# Fitting a minibinder to RsfS

How can a small helical protein grip a surface where oily and aromatic side chains lie among charges and exposed backbone? It must cover the nonpolar patches while offering partners to the polar groups it takes out of water. That is the problem posed by this site on RsfS, the bacterial ribosomal silencing factor.

The target sequence: MEKTLPQHINIAMDAALDKKGFNLSLLDVSSLTPICDYFLIVSASSTIQVKAIVDNIEEKLSEIGLTPYRIEGKNAARWVLMDYGDLVVHVFVEEEREFYDLERLWRTAENYRHDVVDKV

The starting binder, 77 residues long: GLSEEIRKLIEEKVKEFAKSKEELEKYYKMILVKVQRKVIEELVEEGKVDYDSENYKEVVKLVNKIADEVMKKKLAQ

The predicted pose of the binder on its target:
């Protein structure tokens, strides 16, 4: 079975790691919601780092012609949501990630892509 | 039934998290996520679903579908 991901998801993950994002989770939610196919969830240690991660993801995806439909929460930068349609990226400071705990709601035994995230 | 209970909860949480149409437009996706999270949490707390149950996935799908419908109607008003 092929384990390749769409190019833009790999670019977003690499851009997050490049700015020291950590605890990356990639969830395939395509069978759970019509809203998108993937959630990418990233931790950062500070609001400054959240902004750096978000800016780098935006920059790298723009290089392949992708701009987000919306970015929400960037001013406060405790939780930033980047909506690319088939991909929604969540960048959190650690405290906010623990509070919202999105993985409890969206992660199933079969939809976490650990084989991709753990490679790094 | 459960579907009607879910819709009622969703409508309640949308009113709680979006005080105006401008706020709903500006934070649409975050409000959608918050609504979905809170509705599922309340269903679990009430014993209507369990995070570990076989039908959890189907309940999540139902919540997501109804939340998307309610939020889109609110924006169209």
């Amino acid at each position: 079975m092929e384990k390749t991901l769409p190019q833009h998801i790999n670019i977003a993950m690499d851009a997050a790691l490049d700015k020291k994002g950590f605890n990356l989770s990639l969830l395939d939610v395509s069978s759970l919601t019509p809203i998108c196919d993937y959630f990418l969830i990233v931790s950062a240690s500070s609001t400054i780092q959240v902004k750096a991660i978000v800016d780098n993801i935006e920059e790298k995806l723009s290089e392949i012609g992708l701009t987000p439909y919306r970015i929400e929460g960037k001013n406060a930068a405790r939780w930033v949501l980047m909506d690319y349609g088939d991909l929604v990226v969540h960048v959190f400071v650690e405290e906010e990630r623990e509070f919202y705990d999105l993985e409890r709601l969206w992660r199933t035994a079969e939809n976490y892509r650990h084989d991709v995230v753990d490679k790094v | 039934g459960l579907s009607e209970e879910i819709r009622k909860l969703i409508e309640e949480k949308v009113k709680e998290f979006a005080k105006s149409k401008e706020e709903l437009e500006k934070y649409y996706k975050m409000i959608l996520v918050k609504v979905q999270r809170k509705v599922i949490e309340e269903l679990v707390e009430e014993g209507k679903v369990d995070y570990d149950s076989e039908n959890y996935k189907e309940v999540v799908k139902l919540v997501n579908k109804i939340a998307d419908e309610v939020m889109k109607k609110k924006l169209a008003q």

None of these binders has been made or tested, and all structures and outcomes are computed. Each variant mutates the running best, initially the starting binder, and is compared with it.

## 1. Positions 33 and 46

Do V to S at position 33 and E to R at position 46 make the binder–target association less stable? Yes, it is predicted to be far less stable.

Serine touches the target's W79 as valine does, and position 46 has no lasting contact either way. Elsewhere, binder N64 gains a hydrogen bond to target T33, while binder R37 loses one to the backbone of target F99. These small shifts do not explain so large a loss.

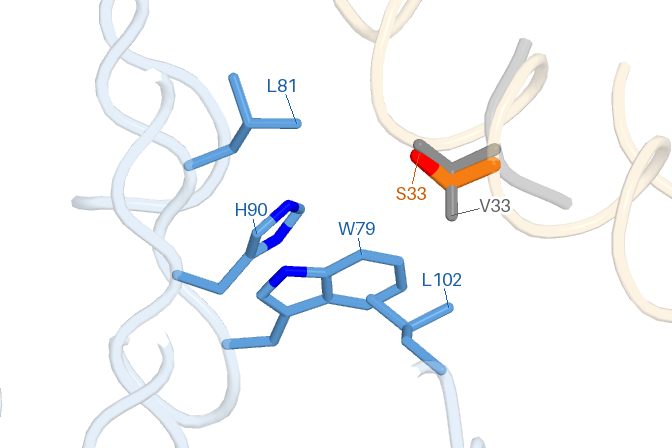
V to S at position 33, with the old side chain gray, the new one orange, and target W79, L81, H90 and L102 blue. Throughout, dashed lines are the polar contacts of just the one model drawn; the discussion ignores those that don't recur across predictions.

## 2. Positions 27 and 30

Does binding go up, go down or stay flat with Y to N at position 27 and M to L at position 30? Down, in the prediction.

Loop position 27 only grazes target E72 and G73 with either residue. Binder M30 lies against target E72, G73, W79, V80 and L81, whereas leucine misses G73 and V80. A branched side chain may fit these strands less well, though this pair cannot assign the blame.

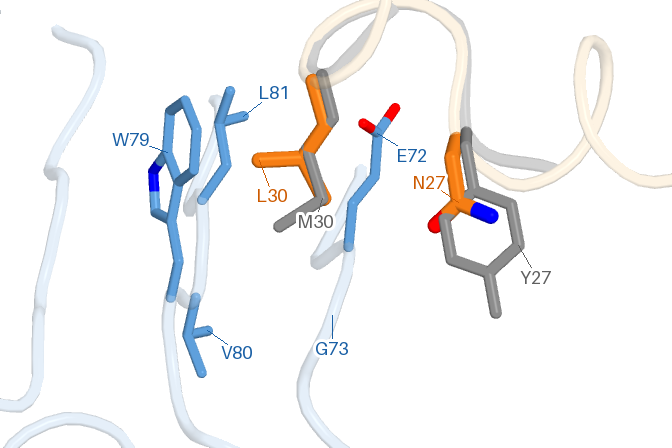
M to L at position 30 and Y to N at position 27, with target E72, G73, W79, V80 and L81.

## 3. Positions 37 and 51

How do R to W at position 37 and Y to D at position 51 alter the interaction? The modelled interaction is diminished.

Binder R37 hydrogen-bonds to the backbone of target F99 and Y100. Tryptophan rests against both but keeps only the bond to Y100. Aspartate at 51 gives up tyrosine's packing against target R104, and forms no steady salt bridge despite its opposite charge. Either loss could matter.

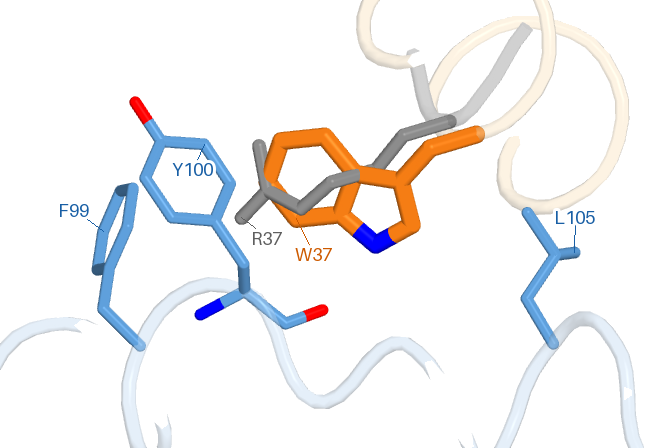
R to W at position 37, with target F99, Y100 and L105.

## 4. Positions 37 and 60

Is the association less stable with R to S at position 37 and V to L at position 60? Yes, computed stability falls.

Leucine at 60 reaches target L105 and W106, where valine has little contact. The short serine, however, loses arginine's backbone hydrogen bonds and only brushes target Y100 and L105. The added packing may be too little to compensate.

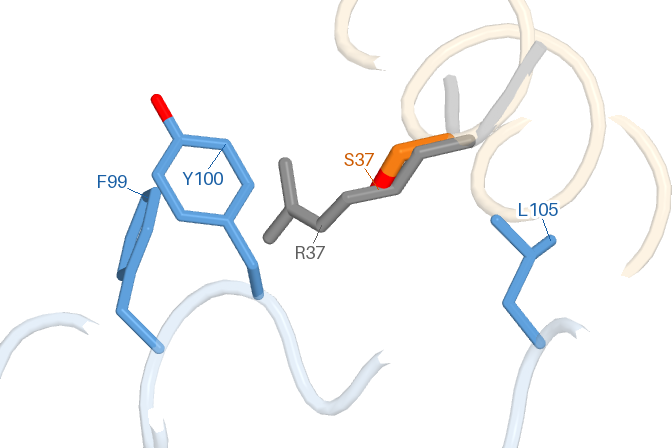
R to S at position 37, with target F99, Y100 and L105.

## 5. Positions 25 and 57

Up, down or flat: how do E to F at position 25 and K to M at position 57 affect binding? Predicted binding goes down.

Position 25 keeps its backbone hydrogen bond to target R70. Methionine at 57 retains lysine's contact with target L32 and adds T108. Other contacts appear too, but binder M30 slips off target G73 and V80. New contacts alone do not guarantee a better design.

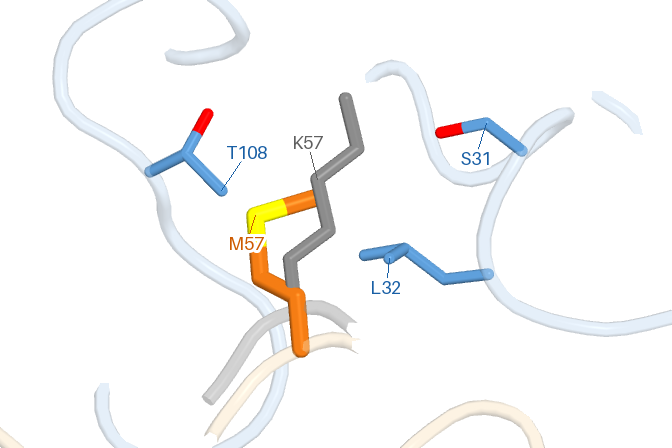
K to M at position 57, with target S31, L32 and T108.

## 6. Positions 33 and 36

What do V to S at position 33 and Q to M at position 36 do to the interaction? It is predicted to be enhanced, and both mutations enter the running best.

Glutamine at 36 hardly reaches the target, while methionine settles against its L105 and W106, a natural setting for a flexible, nonpolar chain. Binder S33 still touches target W79. Binder Y51 and Y56 also gain backbone-mediated hydrogen bonds with target R107 and R104, respectively. Since S33 also appears in the unsuccessful first variant, M36 is the likelier contributor, but neither is tried alone.

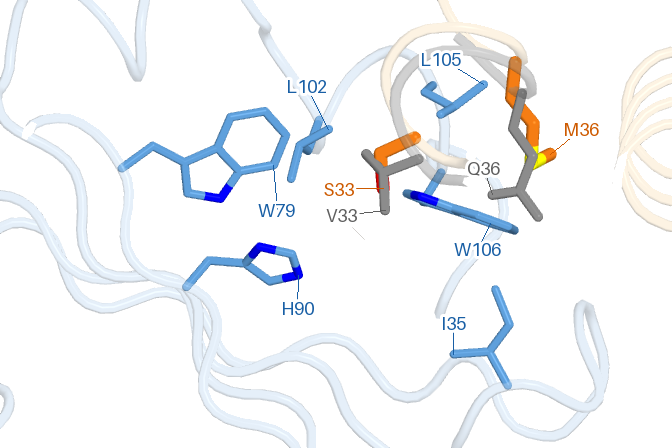
V to S at position 33 and Q to M at position 36, with target I35, W79, L105 and W106.

## 7. Position 30

Does M to L at position 30, by itself, make the association less stable? Yes, the predicted loss is large.

Leucine keeps the backbone hydrogen bond to target E72 but again misses V80. Binder K29 and L32 also lose target I35, and binder M36 loses target L105. Methionine's longer, unbranched chain probably helps seat this whole helix.

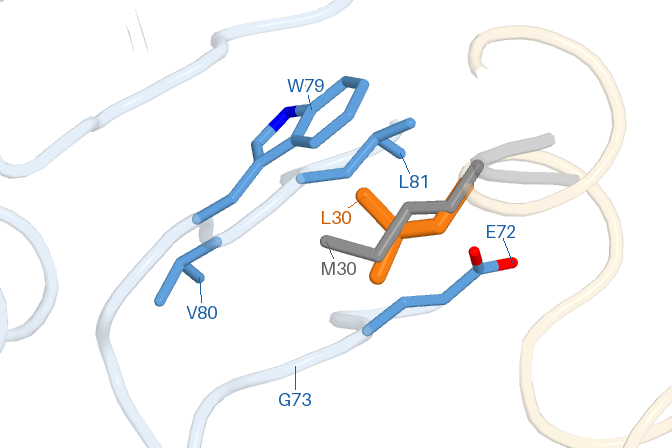
M to L at position 30, with target E72, G73, W79, V80 and L81.

## 8. Positions 37 and 40

With R to W at position 37 and I to L at position 40, is binding up, down or flat? Far down, as modelled.

Tryptophan adds target F99 to arginine's contact with Y100, and position 40 stays against target L105. Farther away, binder Y51 and Y56 lose their hydrogen bonds to target R107 and R104, and Y56 stops packing against R107. The altered shapes may disturb that neighboring patch.

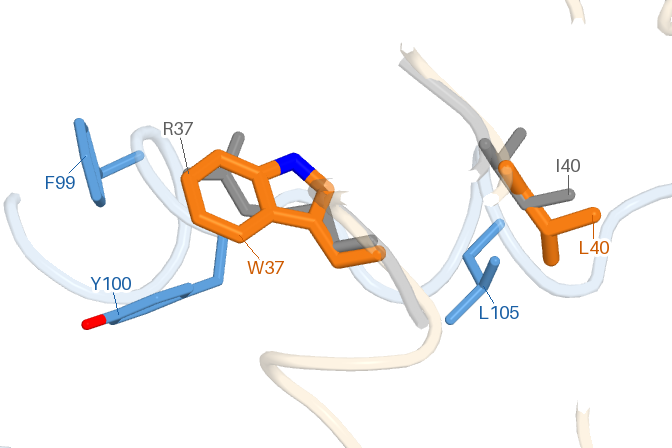
R to W at position 37 and I to L at position 40, with target F99, Y100 and L105.

## 9. Positions 37 and 56

How does the interaction respond to R to L at position 37 and Y to M at position 56? It is expected to weaken.

Leucine extends the contact with target Y100 to L102 and L105. Methionine at 56, though, holds nothing steadily, whereas tyrosine bonds to the backbone of target R104 and L105 and lies against R107. Binder Y51 loses R107 as well. Removing the ring and hydroxyl plausibly outweighs the new packing.

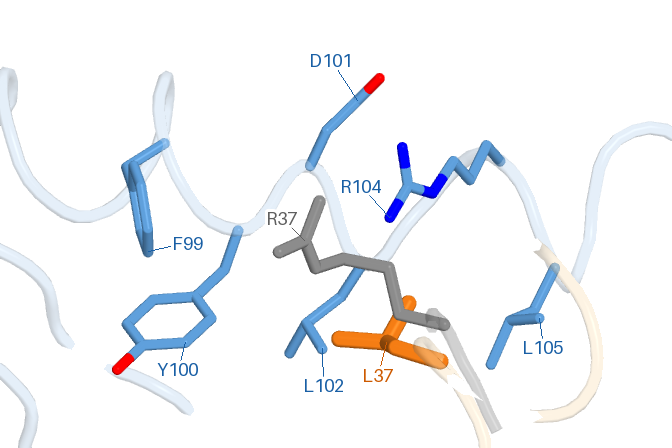
R to L at position 37, with target F99, Y100, L102 and L105.

## 10. Position 64

Does N to A at position 64 destabilize the association? Yes, the computed association is less stable.

Asparagine hydrogen-bonds to target T33. Alanine's methyl group cannot, and only skims target L32, T33 and W106. This suggests that the target's loop rewards a polar partner long enough to reach it.

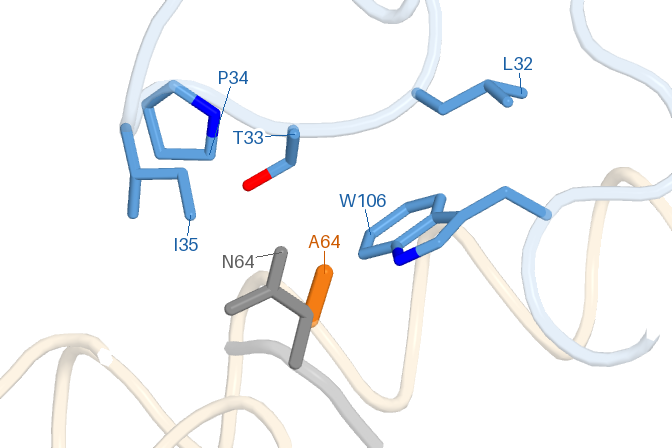
N to A at position 64, with target L32, T33, P34, I35 and W106.

## 11. Position 51

Up, down or flat: where does Y to Q at position 51 take binding? Sharply down, according to the prediction.

Tyrosine lies against target R104 and R107, with a backbone hydrogen bond to the latter. Aromatic rings pair well with arginine's flat, charged group, which may be what is lost. The glutamine variant cannot be placed reliably on the target, so its contacts are unknown.

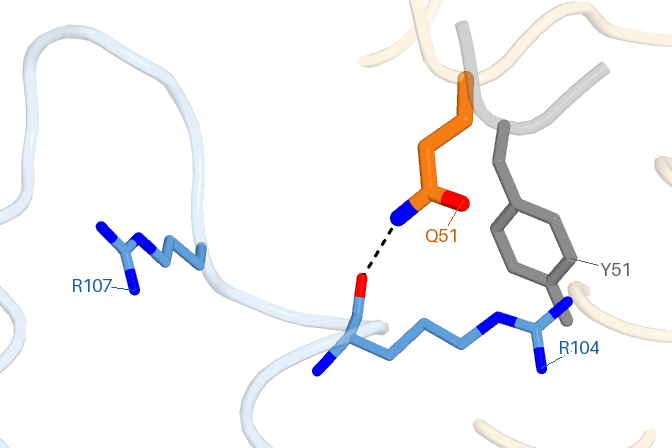
Y to Q at position 51, with target R104 and R107.

## 12. Position 25

How does E to R at position 25 alter the interaction? The predicted interaction is enhanced, and R25 joins the running best.

Both residues make the same backbone hydrogen bond to target R70, so the contacts do not explain the gain. A longer-range effect of reversing the charge is possible, but unproven.

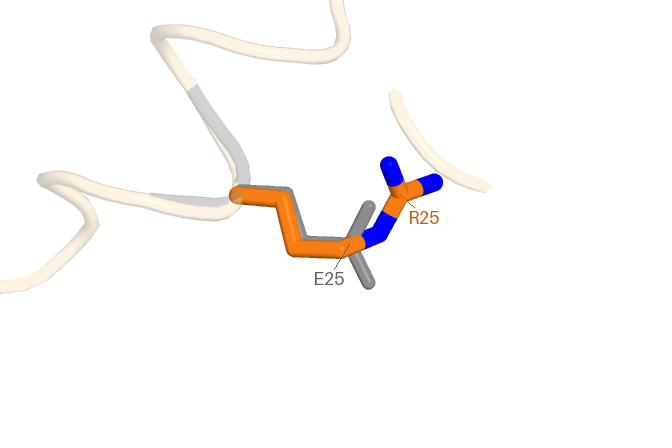
E to R at position 25, with no target residue near enough to be drawn.

## 13. Positions 29 and 68

Do K to H at position 29 and D to M at position 68 make the association less stable? No, it is predicted to become more stable, and both are carried forward.

Histidine trades lysine's salt bridge with target D83 for a hydrogen bond, leaves I35, and gains packing against R70 and E72. Methionine at 68 covers target P34 and I35, nonpolar residues that aspartate does not engage. Binder N64 also settles against target T33 and W106. The mutations may complement each other, with M68 taking over I35, but their shares cannot be separated.

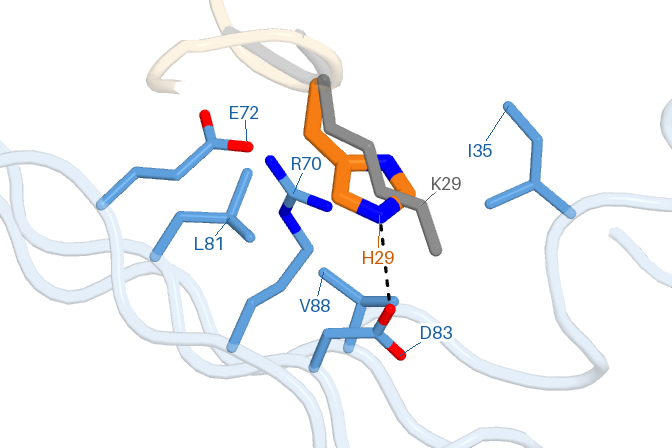
K to H at position 29, with target I35, R70, E72, L81 and D83.

## 14. Positions 37 and 57

Does binding rise, fall or stay flat with R to W at position 37 and K to M at position 57? Computed binding falls steeply.

Tryptophan gains a bond to the backbone of target Y100 but loses F99, while methionine adds target W106 to lysine's contacts. Meanwhile, binder M36 comes off target L105, and binder N64 loses its packing on target T33. The replacements may unsettle their neighbors, though either could be responsible.

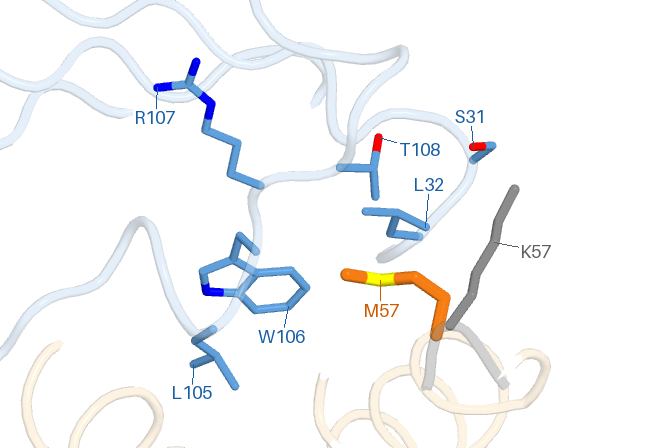
K to M at position 57, with target L32, L105, W106 and T108.

## 15. Position 27

What does Y to N at position 27, alone, do to the interaction? It leaves the predicted interaction essentially unaltered, and Y27 stays.

Both residues merely graze the target near E72. Together with variant 7, this points to leucine at 30 as the likely liability in variant 2.

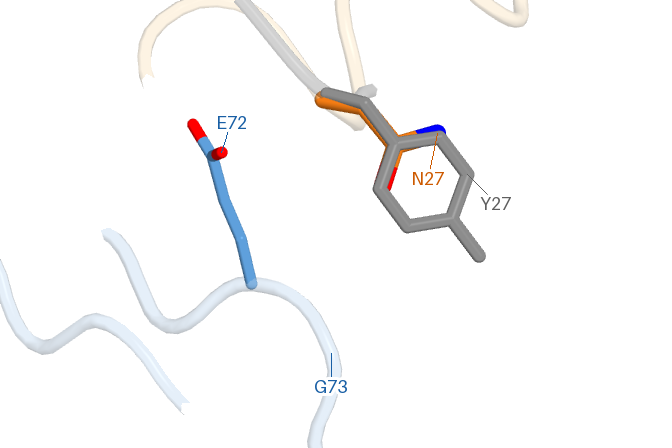
Y to N at position 27, with target E72 and G73.

## 16. Position 37

Does R to N at position 37 make the association less stable? No, modelled stability is about the same, and the running best keeps R37.

Asparagine replaces arginine's packing against target F99 and Y100 with a hydrogen bond to the Y100 backbone, apparently an even trade. Arginine thus seems dispensable here. Every unfavorable variant at 37 carries a second mutation, so none proves that this position causes the loss.

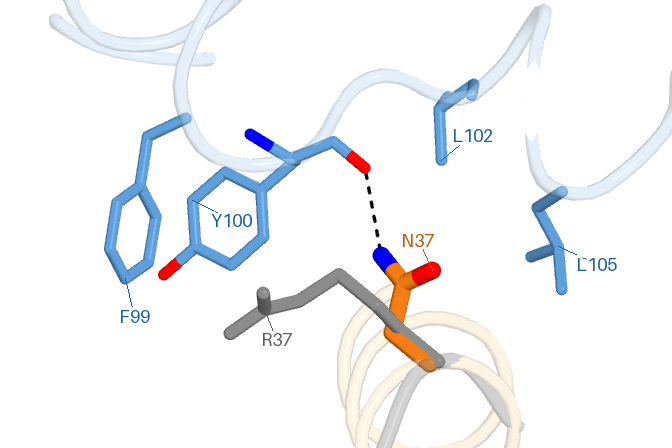
R to N at position 37, with target F99, Y100, L102 and L105.

## The resulting design and what RsfS asks of it

The best design overall is variant 13, predicted to bind far better than the start. It carries E to R at position 25, K to H at position 29, V to S at position 33, Q to M at position 36 and D to M at position 68.

Its sequence: GLSEEIRKLIEEKVKEFAKSKEELRKYYHMILSKVMRKVIEELVEEGKVDYDSENYKEVVKLVNKIAMEVMKKKLAQ

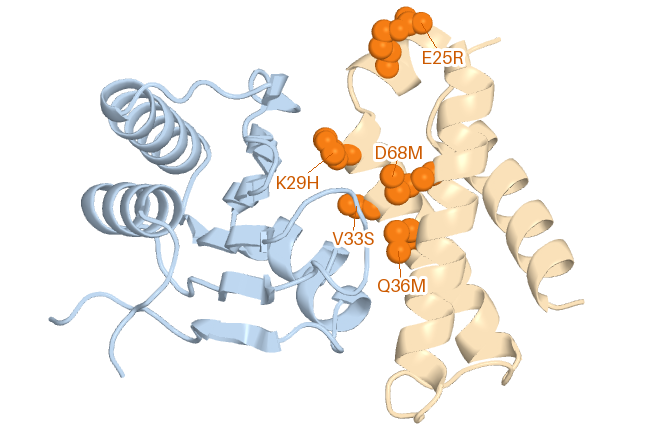
The final complex, with the target pale blue, the binder pale orange and the side chains that differ from the start as orange spheres.

The predictions favor flexible, nonpolar side chains on the target's oily patches. The clearest case is binder M30 against target W79, V80 and L81. Binder M36 on target L105 and W106, and binder M68 on target P34 and I35, fit the pattern, although each arrives with a partner mutation.

Around these patches, the predictions favor aromatic and hydrogen-bonding groups: tyrosines at binder positions 51 and 56 for the target's R104 to R107 stretch, asparagine at 64 for target T33, and histidine at 29, alongside M68, for target D83. Arginine is preferred to glutamate at 25, while 27 and 37 tolerate asparagine.

They disfavor leucine at 30, alanine at 64 and losing the ring at 51. On the weaker evidence of paired mutations, they also discourage tryptophan at 37 and methionine at 56 or 57. Extra hydrophobic contact looks most promising where it fills an unused patch and leaves the main anchors in place.